User: The target is endonuclease YncB (thermonuclease family) from Rhodobacterales.

Target sequence: MLPAFLLVLLGLWLYDPDTLKQATARVQTSTVQSVDPNRMTVVDGDTVRLAGETIRLVGFDTPETYRAQCNAERARGDAATERLRELLARASSARLAYLPRRDQYGRDLAQLMLDGQDVADVMVGEGLARRYSGGQRQSWC

Starting minibinder: DIEEVKRLISEMKKVLKTGKGKDVRLNWRGYKILVRLEKSDKEDEVNVYLVPAEDNVTLEVLKALVEDMKALKAFDFEVEYN

Predicted starting complex, target first:
């Protein structure tokens, strides 16, 4: 006659922690493209256009301009937009690393590096943007 | 550097648990690699995008990183090199 705690331990042992090992990591690499910075146009502080395609720059979020919810957001978004224009105008080289999917709005998703520096790091480090990895955006108001 | 890979695996587990995506900046074997983590729509799956942060991060470097990740045996890996 097995004691009840042995049956519980057997049940815990049969409830295999391999459930965590069954979790899947789907790994993909980015497609990298070298680009002339002068061929990109700025839509707003985290969005550019290249060859008719709209690209959302990943890793950061800037305040809205056109769809700003308050005057403070619009002013901060205008500052971020102008700074991105300055960064592109002064860059010698640009590299886009595309994610293999588009966002819910049909935009390309890419990291932008200017002269070997991730634009997200520049914009966040200057207080013009916040780190962003998806999910609900924080208000700028 | 095994410490960087362990940190990445830990962040992947957090994304599964919370559903909140995250960008992880690795400095692995002297290479700067941005790893974008997203919870998949599928149950118990995390999307892992390897984004070179500098020009010397070649496909061979990324393959070596993935092999170090697999060696920790924390996930089943489905890998597509683009």

Expert: Every structure and binding effect discussed here is computed rather than measured.

User: What does p.Glu45Asp + p.Asp76Ser do to the binder?

Expert: Predicted binding is essentially unchanged, so the starting design remains the reference, the best so far. The shorter Asp45 loses contact with target Thr24 but keeps the salt bridge to Arg26. Ser76 hydrogen-bonds to target Gln22 and preserves the backbone pairing with Ala23 and Ala25.

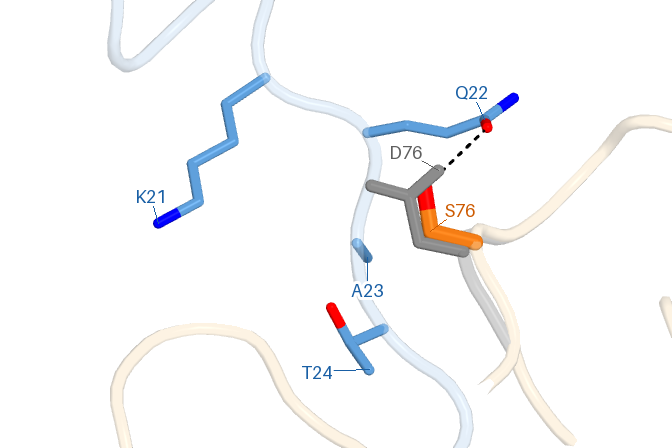
Close-up of p.Asp76Ser near target Gln22 and Ala23, with the old side chain gray, the new one orange and target residues blue. Each close-up shows one of several predicted models, with close polar atoms joined by dashes; a bond that most other predictions lack is treated as absent in the text.

User: What about p.Tyr49Arg?

Expert: It is predicted to diminish binding and is dropped. Binder Tyr49 rests against target Gln28, Leu99 and Pro100, whereas arginine only grazes Gln28. Besides giving up that packing, it may be repelled by the target's nearby Arg101.

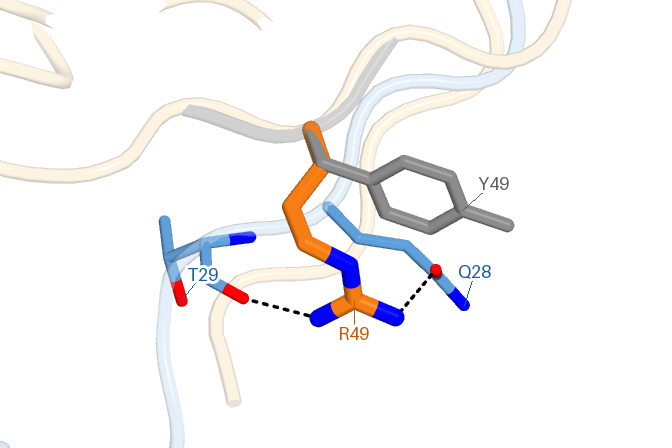
Overlay showing p.Tyr49Arg beside target Gln28 and Thr29.

User: And p.Ala53Glu + p.Asp55Phe?

Expert: The modelled interaction gets weaker, and the reference stays. Glu53 pairs with target Arg101, while Phe55 trades a salt bridge to target Arg95 for packing around Val58, Ala97 and Leu99. The pose shifts, however, and binder Arg25 loses its salt bridges to target Asp118 and Asp121. The new contacts apparently fail to repay those losses.

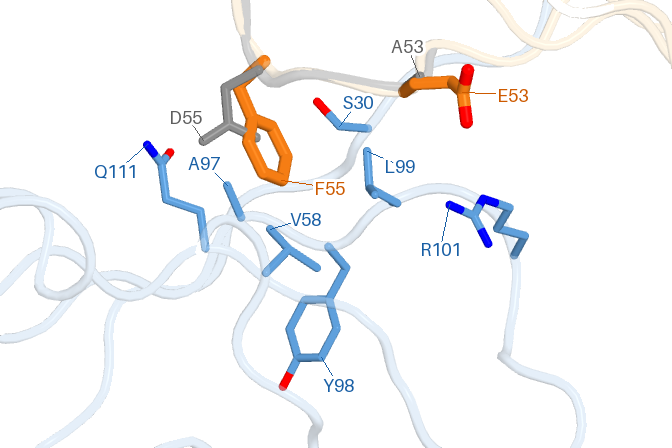
Overlay showing p.Ala53Glu + p.Asp55Phe with target Val58, Ala97, Leu99 and Arg101.

User: How does p.Asp44Pro + p.Leu62Met compare?

Expert: Predicted binding holds about level, and neither substitution is kept. Pro44 retains the contact with target Ala23 and the backbone hydrogen bond to Thr24. Met62 touches target Thr29 just as leucine does.

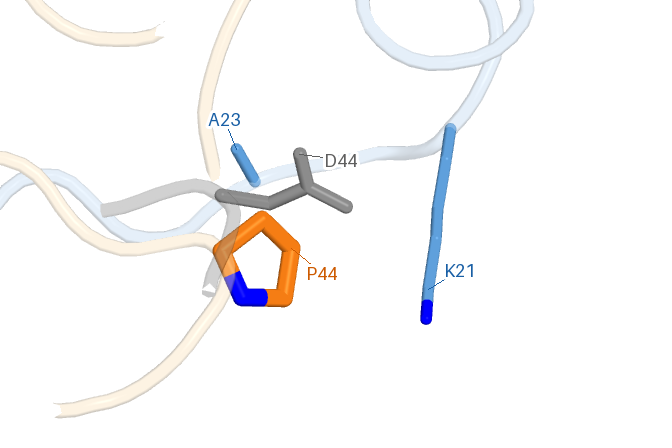
The p.Asp44Pro substitution next to target Lys21 and Ala23.

User: What happens with p.Val48Glu + p.Phe75Gln?

Expert: This step brings a large predicted loss and is discarded. In the reference, binder Val48 lies against target Val27, and binder Phe75 covers target Ala23 and Ala25. The variant cannot be placed reliably, so its contacts are unknown. Polar groups probably suit this hydrophobic strand face poorly, though either substitution could be responsible.

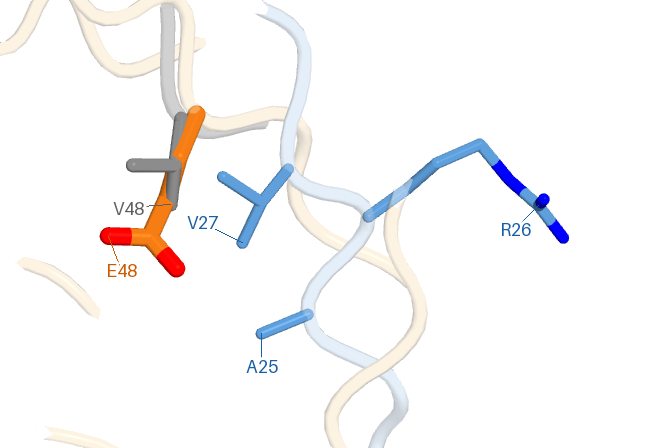
The site of p.Val48Glu, with target Ala25, Arg26 and Val27.

User: What comes of p.Asp23Asn + p.Pro52Gly?

Expert: Predicted binding is weaker, so the reference stands. Binder residue 23 exchanges a hydrogen bond with target Ser133 for one with Asp118, and binder Arg25 loses its salt bridge to that aspartate. Gly52 gains a backbone hydrogen bond to target Arg95 but gives up proline's contact with Val32. Glycine may also loosen the end of the binder strand.

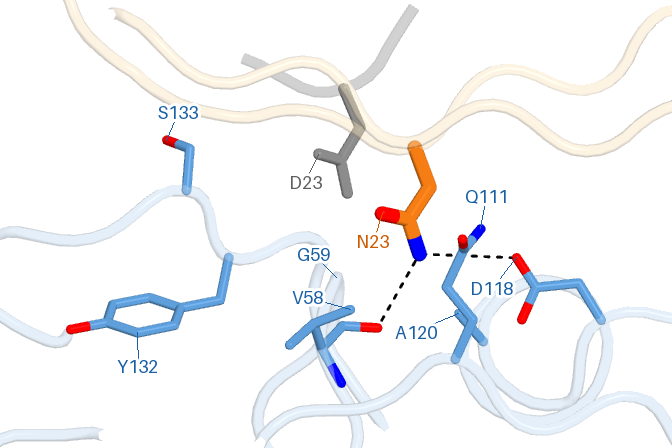
A view of p.Asp23Asn near target Asp118 and Ser133.

User: And p.Glu80Phe + p.Asn82Asp?

Expert: The pair is predicted to diminish binding and is left behind. Phe80 lies against target Arg26 and Gln28, but glutamate's hydrogen bond to Gln28 disappears, as does the backbone pairing with Thr29. Asp82 keeps only part of asparagine's hydrogen bonding to target Thr29. The end of this binder strand seems less firmly fastened.

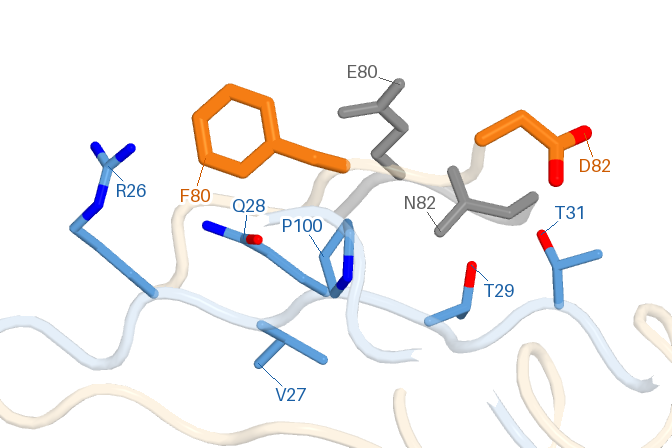
The substitutions p.Glu80Phe + p.Asn82Asp along target Arg26, Gln28 and Thr29.

User: What does p.Tyr49Asp give?

Expert: It gives a predicted gain and becomes the reference. Asp49 gives up tyrosine's packing with target Gln28 and Leu99, stays against Pro100 and forms a salt bridge with Arg101. Binder Asn47 also reaches target Arg101, and binder Val51 reaches Leu99. Since arginine at position 49 goes the other way, matching the target's positive charge is the likely benefit.

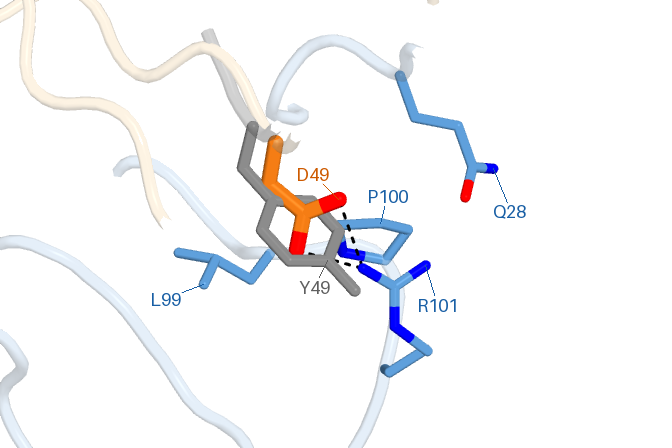
Close-up of p.Tyr49Asp with target Leu99, Pro100 and Arg101.

User: What about p.Glu54Lys + p.Phe77Lys?

Expert: The modelled interaction gets much weaker, and both are dropped. Binder Glu54 only brushes target Met113, whereas Phe77 sits on target Ala25 and Val27. No dependable pose emerges for the variant. A charge replacing the aromatic ring on that hydrophobic patch is the likelier cause, but this step does not isolate it.

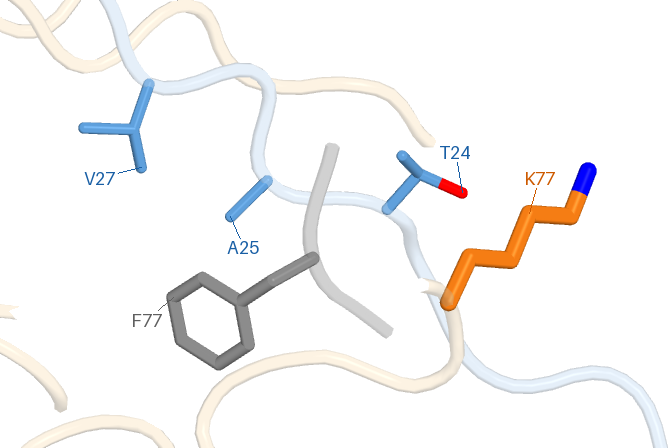
The p.Phe77Lys variant laid onto the earlier pose, near target Ala25 and Val27.

User: How does p.Val51Leu fare?

Expert: There is no appreciable change in predicted binding, so valine stays. Leucine keeps the contacts with target Ser30, Leu99 and Gln111 and extends to Ala97, while binder Phe75 loses touch with target Thr24. The site appears to have room for either side chain.

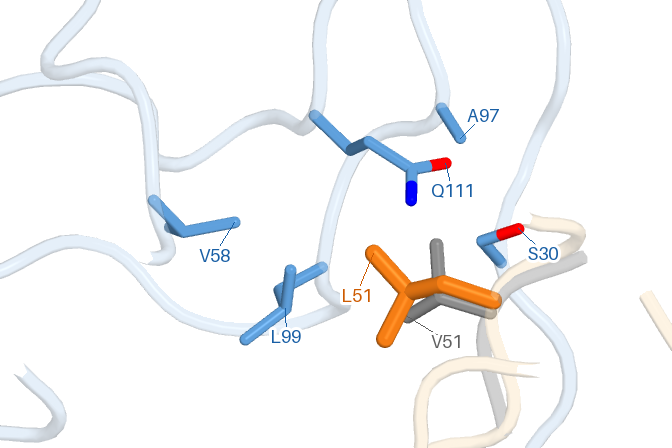
A view of p.Val51Leu among target Ser30, Ala97, Leu99 and Gln111.

User: And p.Ala53Thr + p.Ala74Asn?

Expert: Predicted binding is far weaker, and the reference is retained. Both binder alanines are peripheral, with Ala53 skimming target Gln111 and Met113, and Ala74 skimming Gln22. The variant has no trustworthy pose, and such slight contacts do not explain the loss.

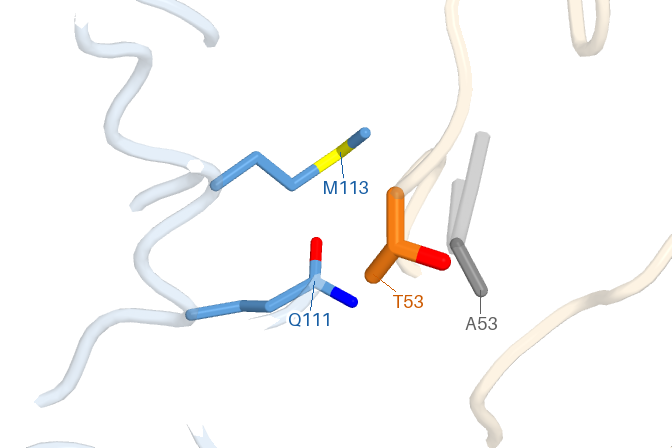
The p.Ala53Thr variant laid onto the earlier pose, beside target Gln111 and Met113.

User: What does p.Arg25Lys do?

Expert: It is predicted to diminish binding, so arginine stays. The binder's salt bridge moves from target Asp118 to Asp121, and the positive charge remains near target Arg131. Binder Val51 also loses contact with target Leu99. Arginine's longer, broader side chain may fit better here, so charge alone seems insufficient.

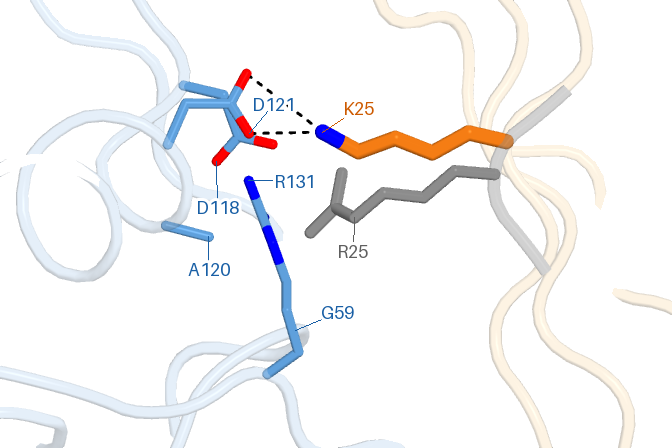
Close-up of p.Arg25Lys with target Asp118, Asp121 and Arg131.

User: What about p.Arg36Met + p.Asp55Gln?

Expert: The result is a predicted loss, and neither carries forward. Met36 preserves arginine's packing against target Val58 and Leu99, but neutral Gln55 cannot keep the salt bridge with target Arg95. That bridge is a plausible cause, although methionine may contribute.

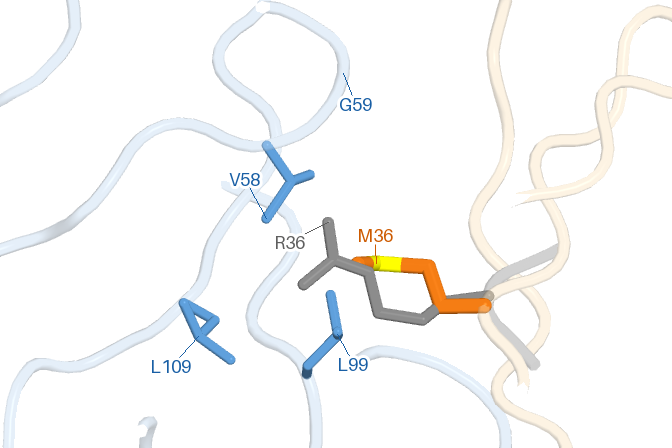
The p.Arg36Met substitution beside target Val58 and Leu99.

User: What happens with p.Leu62Tyr + p.Tyr81Phe?

Expert: The modelled interaction gets stronger, making this the new reference. Both binder positions touch target Thr29 before and after. Elsewhere, binder Arg25 gains a hydrogen bond to the backbone of target Gly59, binder Leu50 regains one to Ser30, and binder Pro52 meets Ala97. The aromatic pair may seat the binder better, but the credit cannot be divided.

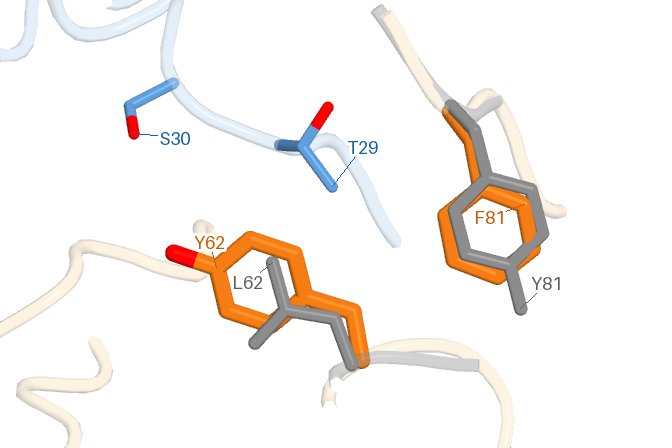
The substitutions p.Leu62Tyr + p.Tyr81Phe around target Thr29 and Ser30.

User: And p.Ala53Ile + p.Glu80Ser?

Expert: These are predicted to diminish binding sharply and are set aside. Ile53, like alanine, makes only glancing contact with target Gln111 and Met113. Ser80 loses the hydrogen bond to target Gln28 and the backbone pairing with Thr29, as Phe80 does. That repetition suggests glutamate helps secure the strand, although neither step changes it alone.

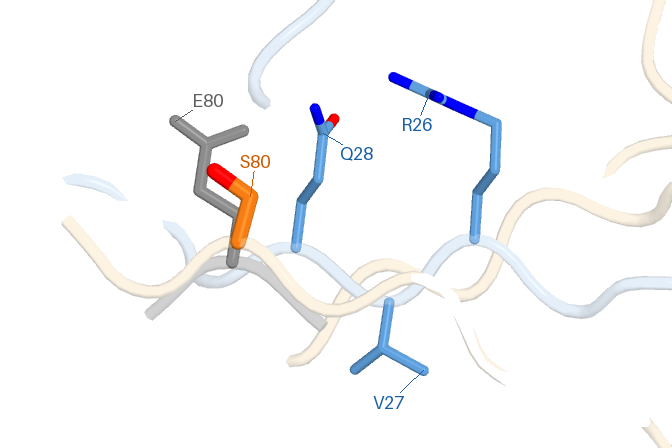
A view of p.Glu80Ser along target Arg26, Val27 and Gln28.

User: How does p.Ala53Lys + p.Glu54Asp compare?

Expert: Predicted binding is stronger, and both enter the reference. Where alanine hardly reaches the target, Lys53 forms salt bridges with its Asp118 and Asp121. Asp54 stays marginal, just brushing target Arg95 instead of Met113. Hydrogen bonding to target Ser133 passes from binder Asp23 to Gly21. Lysine's fit to the acidic patch is the probable reason for the gain, though it is not isolated.

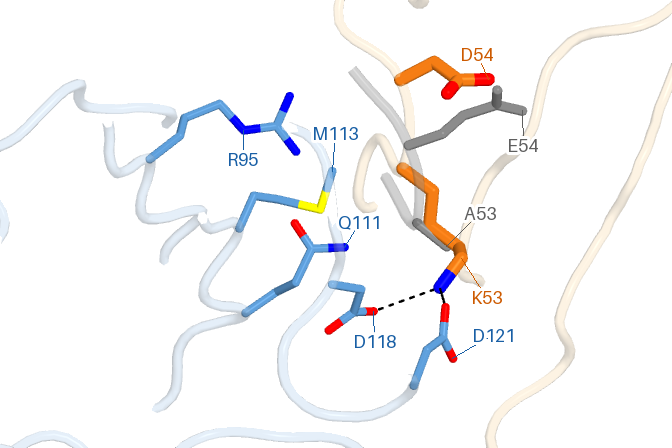
Close-up of p.Ala53Lys + p.Glu54Asp with target Arg95, Asp118 and Asp121.

User: What comes of p.Lys53Pro + p.Lys73Gln?

Expert: A large predicted loss follows, leaving the reference in place. Pro53 forfeits the salt bridges to target Asp118 and Asp121, while binder residue 73 only grazes target Gln22 in either form. This supports a role for Lys53, though proline could also strain the loop.

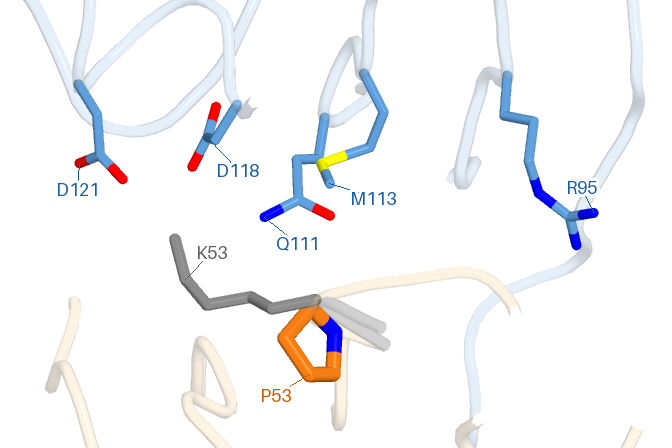
The p.Lys53Pro substitution near target Gln111, Met113, Asp118 and Asp121.

User: And p.Gly21Pro + p.Val51Leu?

Expert: Together they are predicted to boost binding and are carried forward. Pro21 replaces glycine's backbone hydrogen bond to target Ser133 with packing against Gly134, while binder Asp23 and Arg36 engage Ser133. Leu51 touches target Ser30 and Leu99 as well as Gln111. Leucine alone is neutral in an earlier reference, so the gain may come from proline or from the combination in this background.

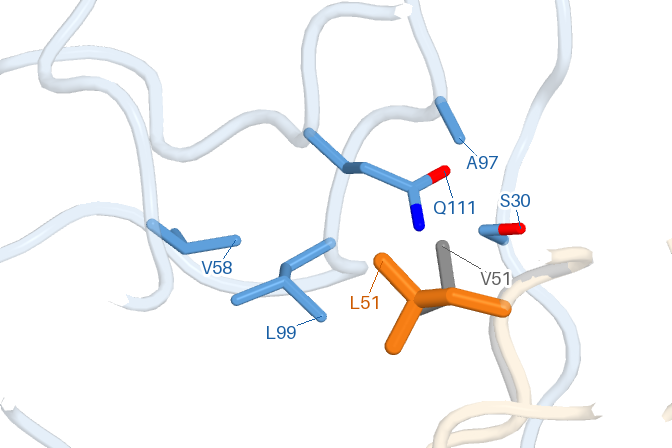
Close-up of p.Val51Leu with target Ser30, Leu99 and Gln111.

User: Which design is best overall?

Expert: The current reference is, with far stronger predicted binding than the start and a confidently modelled interface. It carries p.Gly21Pro + p.Tyr49Asp + p.Val51Leu + p.Ala53Lys + p.Glu54Asp + p.Leu62Tyr + p.Tyr81Phe.

Final minibinder: DIEEVKRLISEMKKVLKTGKPKDVRLNWRGYKILVRLEKSDKEDEVNVDLLPKDDNVTLEVYKALVEDMKALKAFDFEVEFN

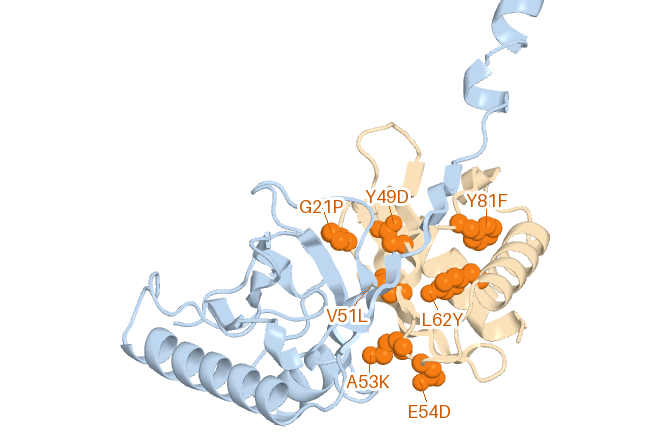
The whole final complex, with the target pale blue, the binder pale orange and side chains that differ from the start as orange spheres.

User: What does this target want from a binder?

Expert: The predictions favor clasping the target's Ala23 to Ser30 stretch between two binder strands, with backbone hydrogen bonds from around positions 44 to 50 and 76 to 82. Hydrophobic binder residues, notably Val48, Phe75 and Phe77, cover target Ala23, Ala25 and Val27. Binder Glu80 hydrogen-bonds to target Gln28, while Tyr62 and Phe81 flank Thr29.

Around this core, the predictions favor complementary charges: binder Asp49 for target Arg101, binder Asp55 for Arg95, and binder Lys53 for Asp118 and Asp121. Arginine is preferred to lysine at binder position 25, although its salt bridges are absent from the final model. Binder Pro21 and Leu51 are favored together, and positions 44, 45 and 76 tolerate the substitutions tried.

The predictions argue against polar or charged residues on the hydrophobic strand face, a positive charge at binder position 49, and giving up Asp55, Glu80 or Lys53. Most of these lessons rest on paired substitutions, with the most direct evidence at positions 49 and 25.